Scientist: The surface in question is a mostly helical patch on acyl carrier protein from Streptomyces, and the binder covering it is a nanobody.

The target sequence is: MSETGSIEESVREIIADVLGADPADIPADQALAALGWDSMNSMEALVRLEKQFSVDLDLRSFHAAYTVTDMVALVEKF

The starting nanobody is: QVQLVESGGGVVQPGRSLRLSCAASGFTSSILIWGWYRQAPGKQRELVASIIVSEGIPNYADSVKGRFTISRDNSKNTMYLQMNSLKPEDTAVYYCATFARDLSTGRLAHHWGQGTQVTVSS

Predicted starting complex, target first:
Amino acid sequence: MSETGSIEESVREIIADVLGADPADIPADQALAALGWDSMNSMEALVRLEKQFSVDLDLRSFHAAYTVTDMVALVEKF
Amino acid sequence: QVQLVESGGGVVQPGRSLRLSCAASGFTSSILIWGWYRQAPGKQRELVASIIVSEGIPNYADSVKGRFTISRDNSKNTMYLQMNSLKPEDTAVYYCATFARDLSTGRLAHHWGQGTQVTVSS
């Protein structure tokens, strides 16, 4: 159940960098909209995650994600 | 290097329409998403409309849905915001923004225009 830890840390790091925040300040279940997350942030994160993990993420699903946990689930499908 | 220039702002009466334009120049051809933000005095900046270029997928804030339409000219690197049924609550500085890949370096960056004032008052 913890084999996703390195994926989660990589996702959190990218999300934090997009927000200009410390990864430690972004709990995996934190609603990103409360931190100022919007569609422009989401597009940047999507592009960076696709490059990091060499995957093609579904745009609609990714823009609907609310939390780091949601984004990890999308990446793990690959 | 990349410049975004907004135009079309002004003062109008409630219920009227305005069309904002955002022209991009000096730039990459890889704009990934365009957006319109607005900021009223004393308020946080908010994204009111965006369009994902590759899919043509628009997104709107609930407060403008059904009244505002984002579009782009296919080959001119120009984005538009058609604002219908304007309300006093729409009064703000409107900013064009992009997220784009620089063709010369491959780097990703956000770009912002200078803003254009929209005032809706009787």

How do the two meet?

Colleague: The target presents two methionines, M40 and M43, among the polar D38, S39 and E44, with L59 and H63 nearby. All three of the nanobody's CDR loops take part, while its framework residues Y37 and L47 lie against target D38. Numbering runs sequentially along each chain, without an antibody scheme. The structures and every effect on binding are computed predictions, not measurements.

Scientist: Each trial alters the best design so far, the parent. The first change is I33G in CDR1, where isoleucine rests against target S39, M40 and M43. Is predicted binding tighter, looser or the same?

Colleague: Far looser. No reliable bound arrangement emerges. Glycine has no side chain, so it probably leaves a hollow over the methionines. The parent stays.

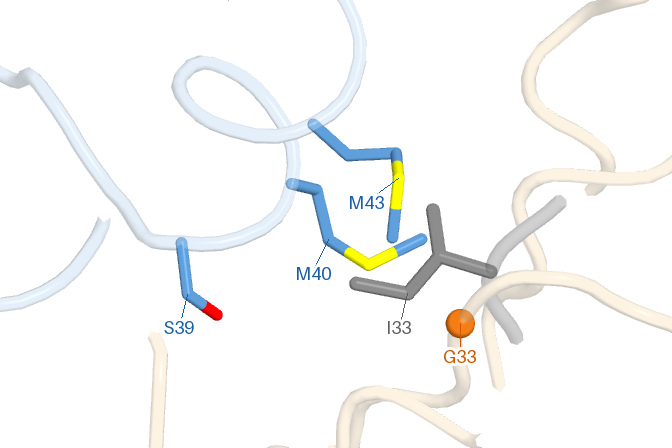
I33G beside target S39, M40 and M43, with the old side chain gray, the new residue orange and target residues blue. In every panel, a dashed line is a polar contact in that particular model; a bond that most other predictions lack is treated as absent in the text.

Scientist: In CDR2, I57 only grazes target R60. Is the I57D variant modelled as a stronger or a weaker binder than the parent?

Colleague: Much weaker, with no dependable placement, so it is dropped. Aspartate could in principle pair with arginine, but the cost of stripping water from its charge may outweigh that.

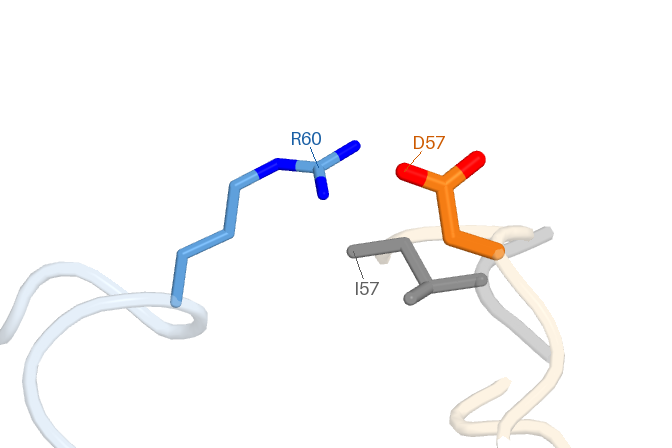
I57D laid onto the parent's pose, near target R60.

Scientist: F99 in CDR3 presses on target M43 and E44. Is F99T a predicted gain, loss or wash?

Colleague: A large loss, and the complex becomes uncertain. A short, polar threonine probably cannot cover the methionine as a broad aromatic ring does. F99 stays.

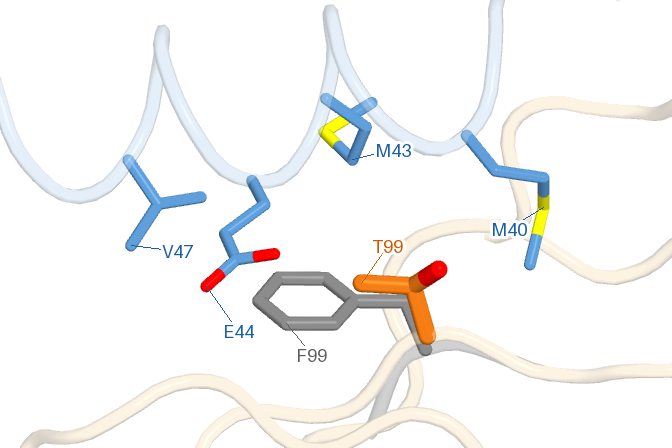
F99T laid onto the parent's pose, with target M40, M43, E44 and V47.

Scientist: H110, also in CDR3, touches target M40 and hydrogen-bonds to E44. Does H110I leave computed binding increased, decreased or unchanged?

Colleague: Greatly decreased, without a trustworthy pose. Isoleucine's side chain cannot donate a hydrogen bond to the glutamate, which is a likely cause. Histidine is kept.

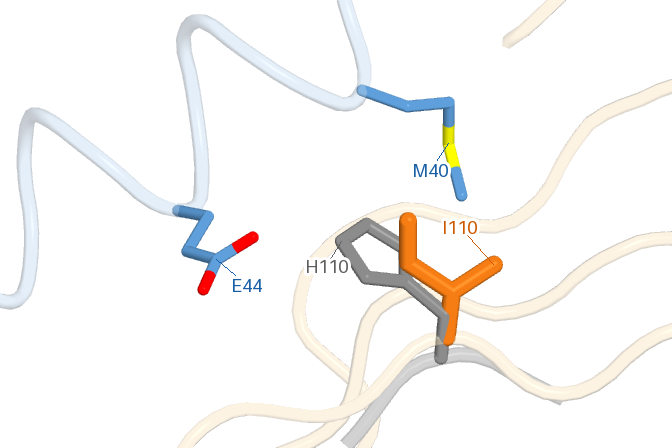
H110I laid onto the parent's pose, with target M40 and E44.

Scientist: G35 in CDR1 just brushes target M40. Is G35M expected to bind more strongly?

Colleague: No, far more weakly, and its position on the target is unresolved. Glycine may leave room for the target's methionine that a long side chain would take away. G35 remains.

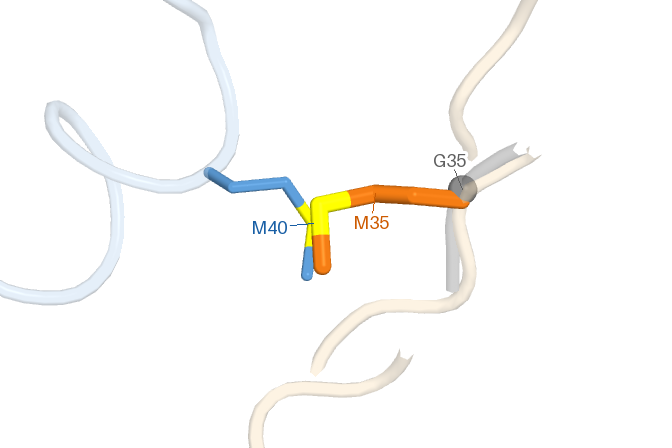
G35M laid onto the parent's pose, beside target M40.

Scientist: A97, at the base of CDR3, also lightly touches target M40. What is the predicted verdict on A97M?

Colleague: Much looser binding, with no convincing complex, so alanine stays. Crowding is again plausible. A residue with little contact can still matter because of the space it leaves.

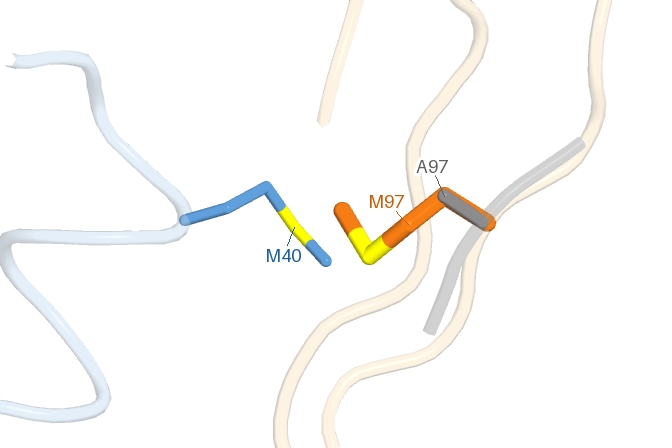
A97M laid onto the parent's pose, beside target M40.

Scientist: L32 in CDR1 leans on target M43. Does L32T make a stronger or a weaker binder in the prediction?

Colleague: A far weaker one, with no secure placement. Threonine is shorter and more polar, and probably gives the methionine less nonpolar cover. The starting design is still the parent.

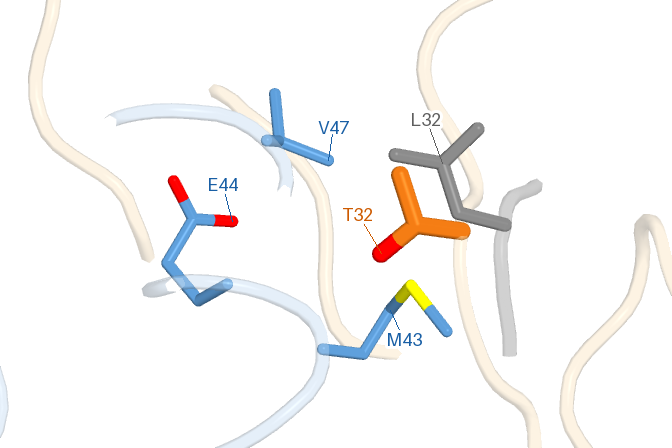
L32T with target M43, E44 and V47.

Scientist: L108 in CDR3 scarcely reaches target V47. A quick check on L108Y: computed gain, loss or wash?

Colleague: A gain. Y108 settles against V47, and the binder's F99 now contacts that valine too. The larger side chain seems to extend the hydrophobic contact along the target helix. L108Y joins the parent.

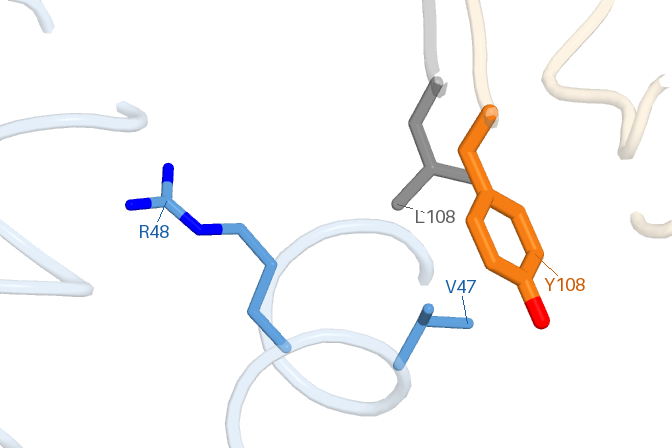
L108Y with target V47 and R48.

Scientist: This trial pairs L32W with S50E. L32 sits against target M43, while S50 in CDR2 skims target S39. How would you classify the effect on predicted binding?

Colleague: Sharply decreased, with no reliable pose, and neither change is kept. Tryptophan's bulk or glutamate's length and charge could be responsible, but this trial cannot separate them.

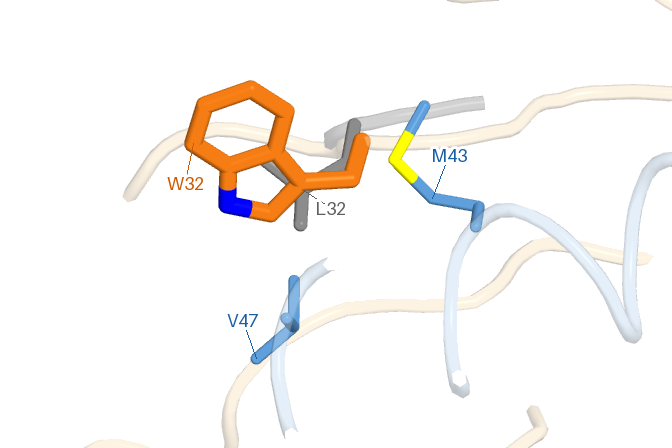
L32W laid onto the parent's pose, with target M43 and V47.

Scientist: I52 in CDR2 contacts target M43 and H63. Is I52T predicted to be a stronger binder?

Colleague: No, it is expected to bind about as well. T52 meets target L59 instead, and the binder's S50 gains a hydrogen bond to target S39. These exchanges may cancel out. The parent keeps I52.

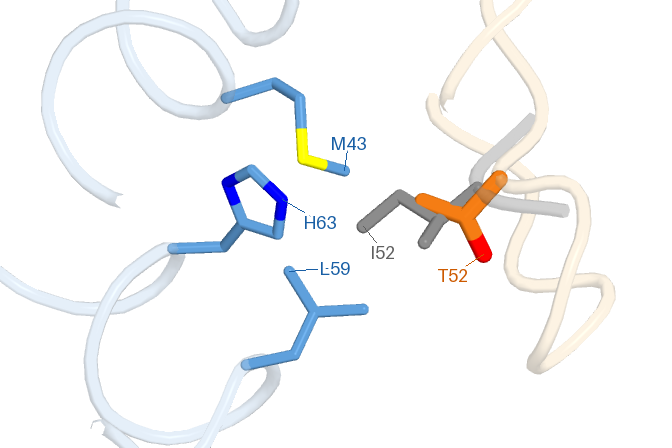
I52T with target M43, L59 and H63.

Scientist: H110W replaces the histidine that touches target M40 and hydrogen-bonds to E44. Tighter, looser or the same in the model?

Colleague: Far looser, with the binding geometry in doubt, so it is set aside. Tryptophan can donate a hydrogen bond, which suggests that size and donor placement matter here too.

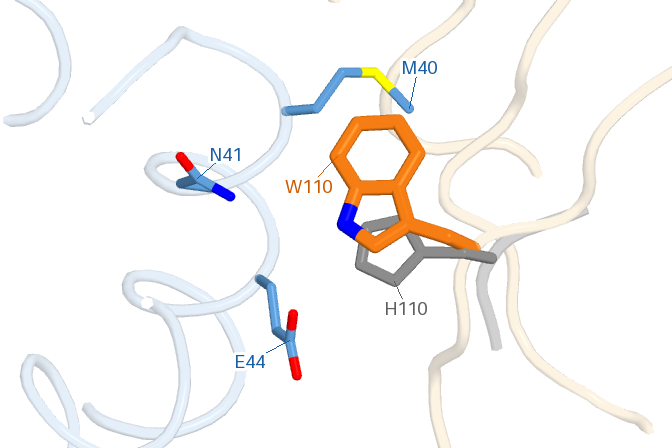
H110W laid onto the parent's pose, with target M40, N41 and E44.

Scientist: With Y108 in the parent, I33G again removes the side chain lying on target S39, M40 and M43. Stronger or weaker, as computed?

Colleague: Much weaker, again lacking a credible pose. The added contact at target V47 apparently cannot make up for a central gap. I33 stays.

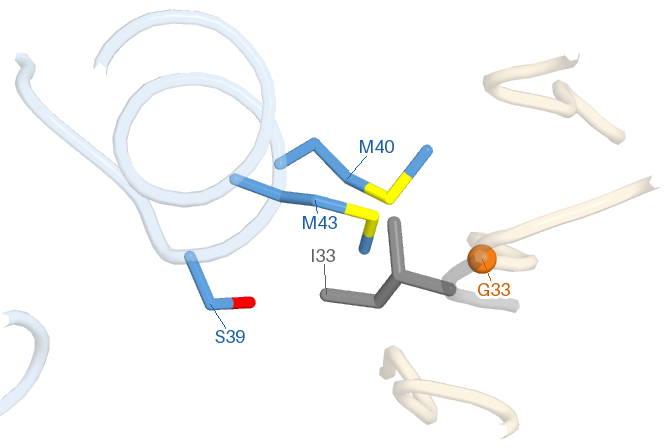
I33G with target S39, M40 and M43.

Scientist: Now L32W comes alone, replacing the leucine against target M43. Predicted gain, loss or wash?

Colleague: A large loss, with no settled complex, so L32W is damaging even without S50E. Since threonine also fares badly, the position seems to need a nonpolar side chain of about leucine's size. Leucine is retained.

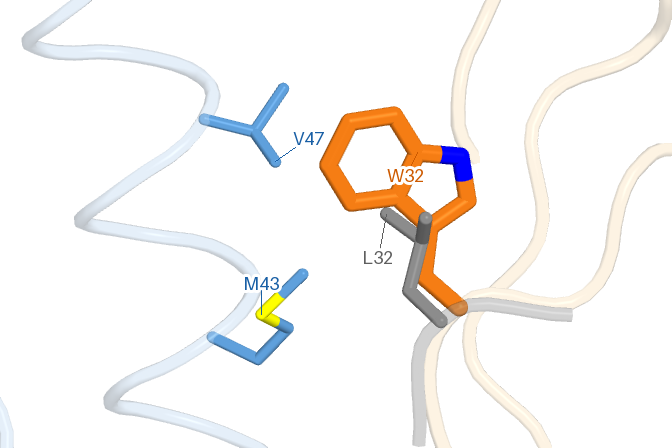
L32W with target M43 and V47.

Scientist: P58 in CDR2 makes no lasting contact with the target. With P58I, is modelled binding increased, decreased or unchanged?

Colleague: Increased, and P58I is carried forward. I58 has no consistent target contact either. Elsewhere, binder H110 adds packing against target E44, while binder L47 loses a contact with target M40. These shifts do not clearly explain the gain, though replacing proline may let the backbone adjust.

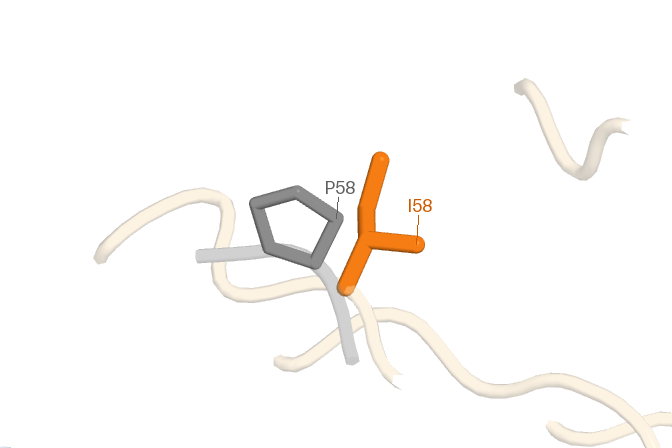
P58I, with no target residue close enough to be drawn.

Scientist: In this parent, H110 rests on both target M40 and E44 and still hydrogen-bonds to the glutamate. Is the H110I variant predicted to be a stronger binder here?

Colleague: No, a much weaker one, with no dependable bound arrangement. Both isoleucine and tryptophan fare badly at this position, so histidine probably supplies a fit and a hydrogen bond that neither can reproduce. H110 stays.

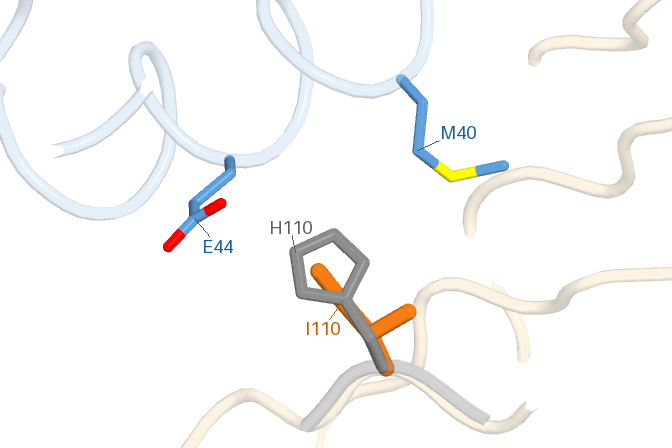
H110I laid onto the parent's pose, with target M40 and E44.

Scientist: I52T and G56D come together in CDR2. I52 lies against target M43 and H63, while G56 has no regular partner on the target. Is predicted binding tighter, looser or the same?

Colleague: Tighter, and both changes enter the parent. T52 contacts target M43 and L59, while D56 makes no persistent contact. Binder S50 hydrogen-bonds to target S39, binder N59 rests on that serine, and binder L47 regains target M40. I52T alone is about neutral in the earlier parent without I58, so the gain could come from G56D or from a combination of these changes.

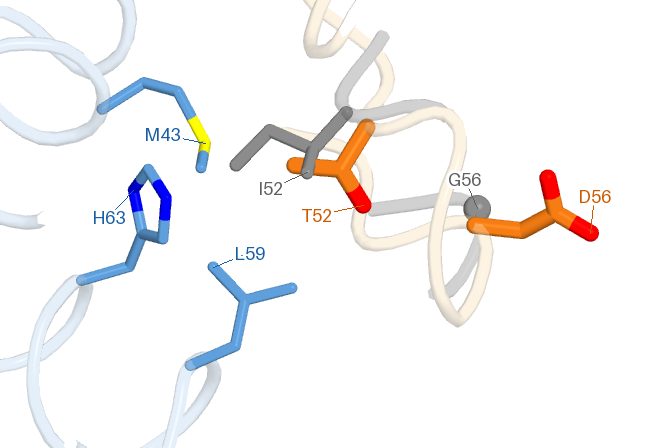
I52T and G56D with target M43, L59 and H63.

Scientist: T98 in CDR3 grazes target M40. Is the T98W variant modelled as a stronger or a weaker binder than the parent?

Colleague: A weaker one, so threonine stays. W98 still only brushes M40, and the contacts do not explain the loss. The large ring may disturb the base of the loop while adding nothing at the interface.

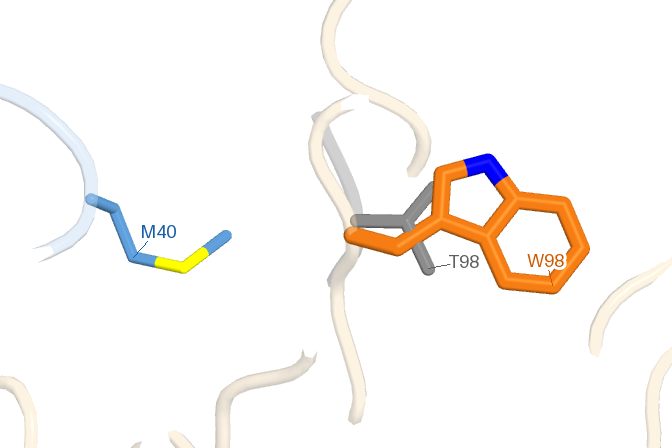
T98W beside target M40.

Scientist: S50T adds a methyl group to the CDR2 serine that now hydrogen-bonds to target S39. Computed gain, loss or wash?

Colleague: A wash, and the parent keeps serine. T50 leans against S39 in place of the hydrogen bond, while binder L47 loses target M40 and binder N59 loses target S39. The new packing may offset those losses, which suggests that this hydrogen bond is dispensable.

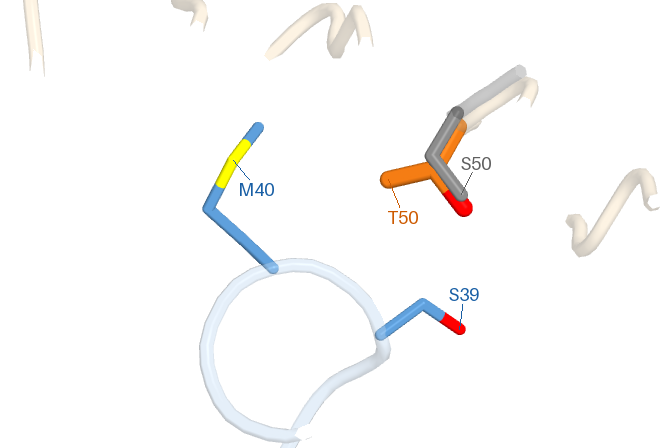
S50T with target S39 and M40.

Scientist: Which design ranks highest overall?

Colleague: The one carrying I52T, G56D, P58I and L108Y. It is predicted to bind far better than the start, and its interface is modelled with confidence.

Its sequence is: QVQLVESGGGVVQPGRSLRLSCAASGFTSSILIWGWYRQAPGKQRELVASITVSEDIINYADSVKGRFTISRDNSKNTMYLQMNSLKPEDTAVYYCATFARDLSTGRYAHHWGQGTQVTVSS

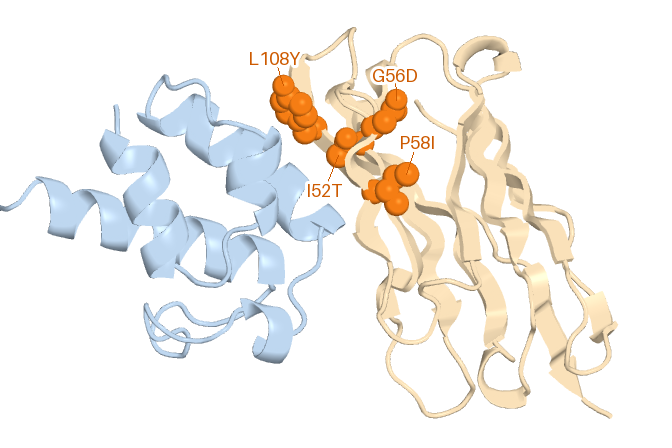
The whole final complex, with the target pale blue, the binder pale orange and the side chains that differ from the start as orange spheres.

Scientist: What does this target want from a binder?

Colleague: The predictions favor closely fitted nonpolar cover over the target's M40, M43 and V47. On the binder, that means medium-sized aliphatic side chains at L32 and I33, and aromatic rings at F99 and Y108. Polar partners flank this core: H110 hydrogen-bonds to target E44, and Y37, which no trial varies, to target D38. In CDR2, they favor keeping I57 against target L59 and R60, a small hydroxyl side chain at position 50, isoleucine over proline at 58, and T52 together with D56.

They disfavor trimming the core side chains at 32, 33 and 99, placing aspartate at 57, and swapping H110 for isoleucine or tryptophan. Extra bulk helps at 108, beside target V47, but is disfavored at 32 and 98, and positions 35 and 97 seem best kept small, probably to leave room for target M40.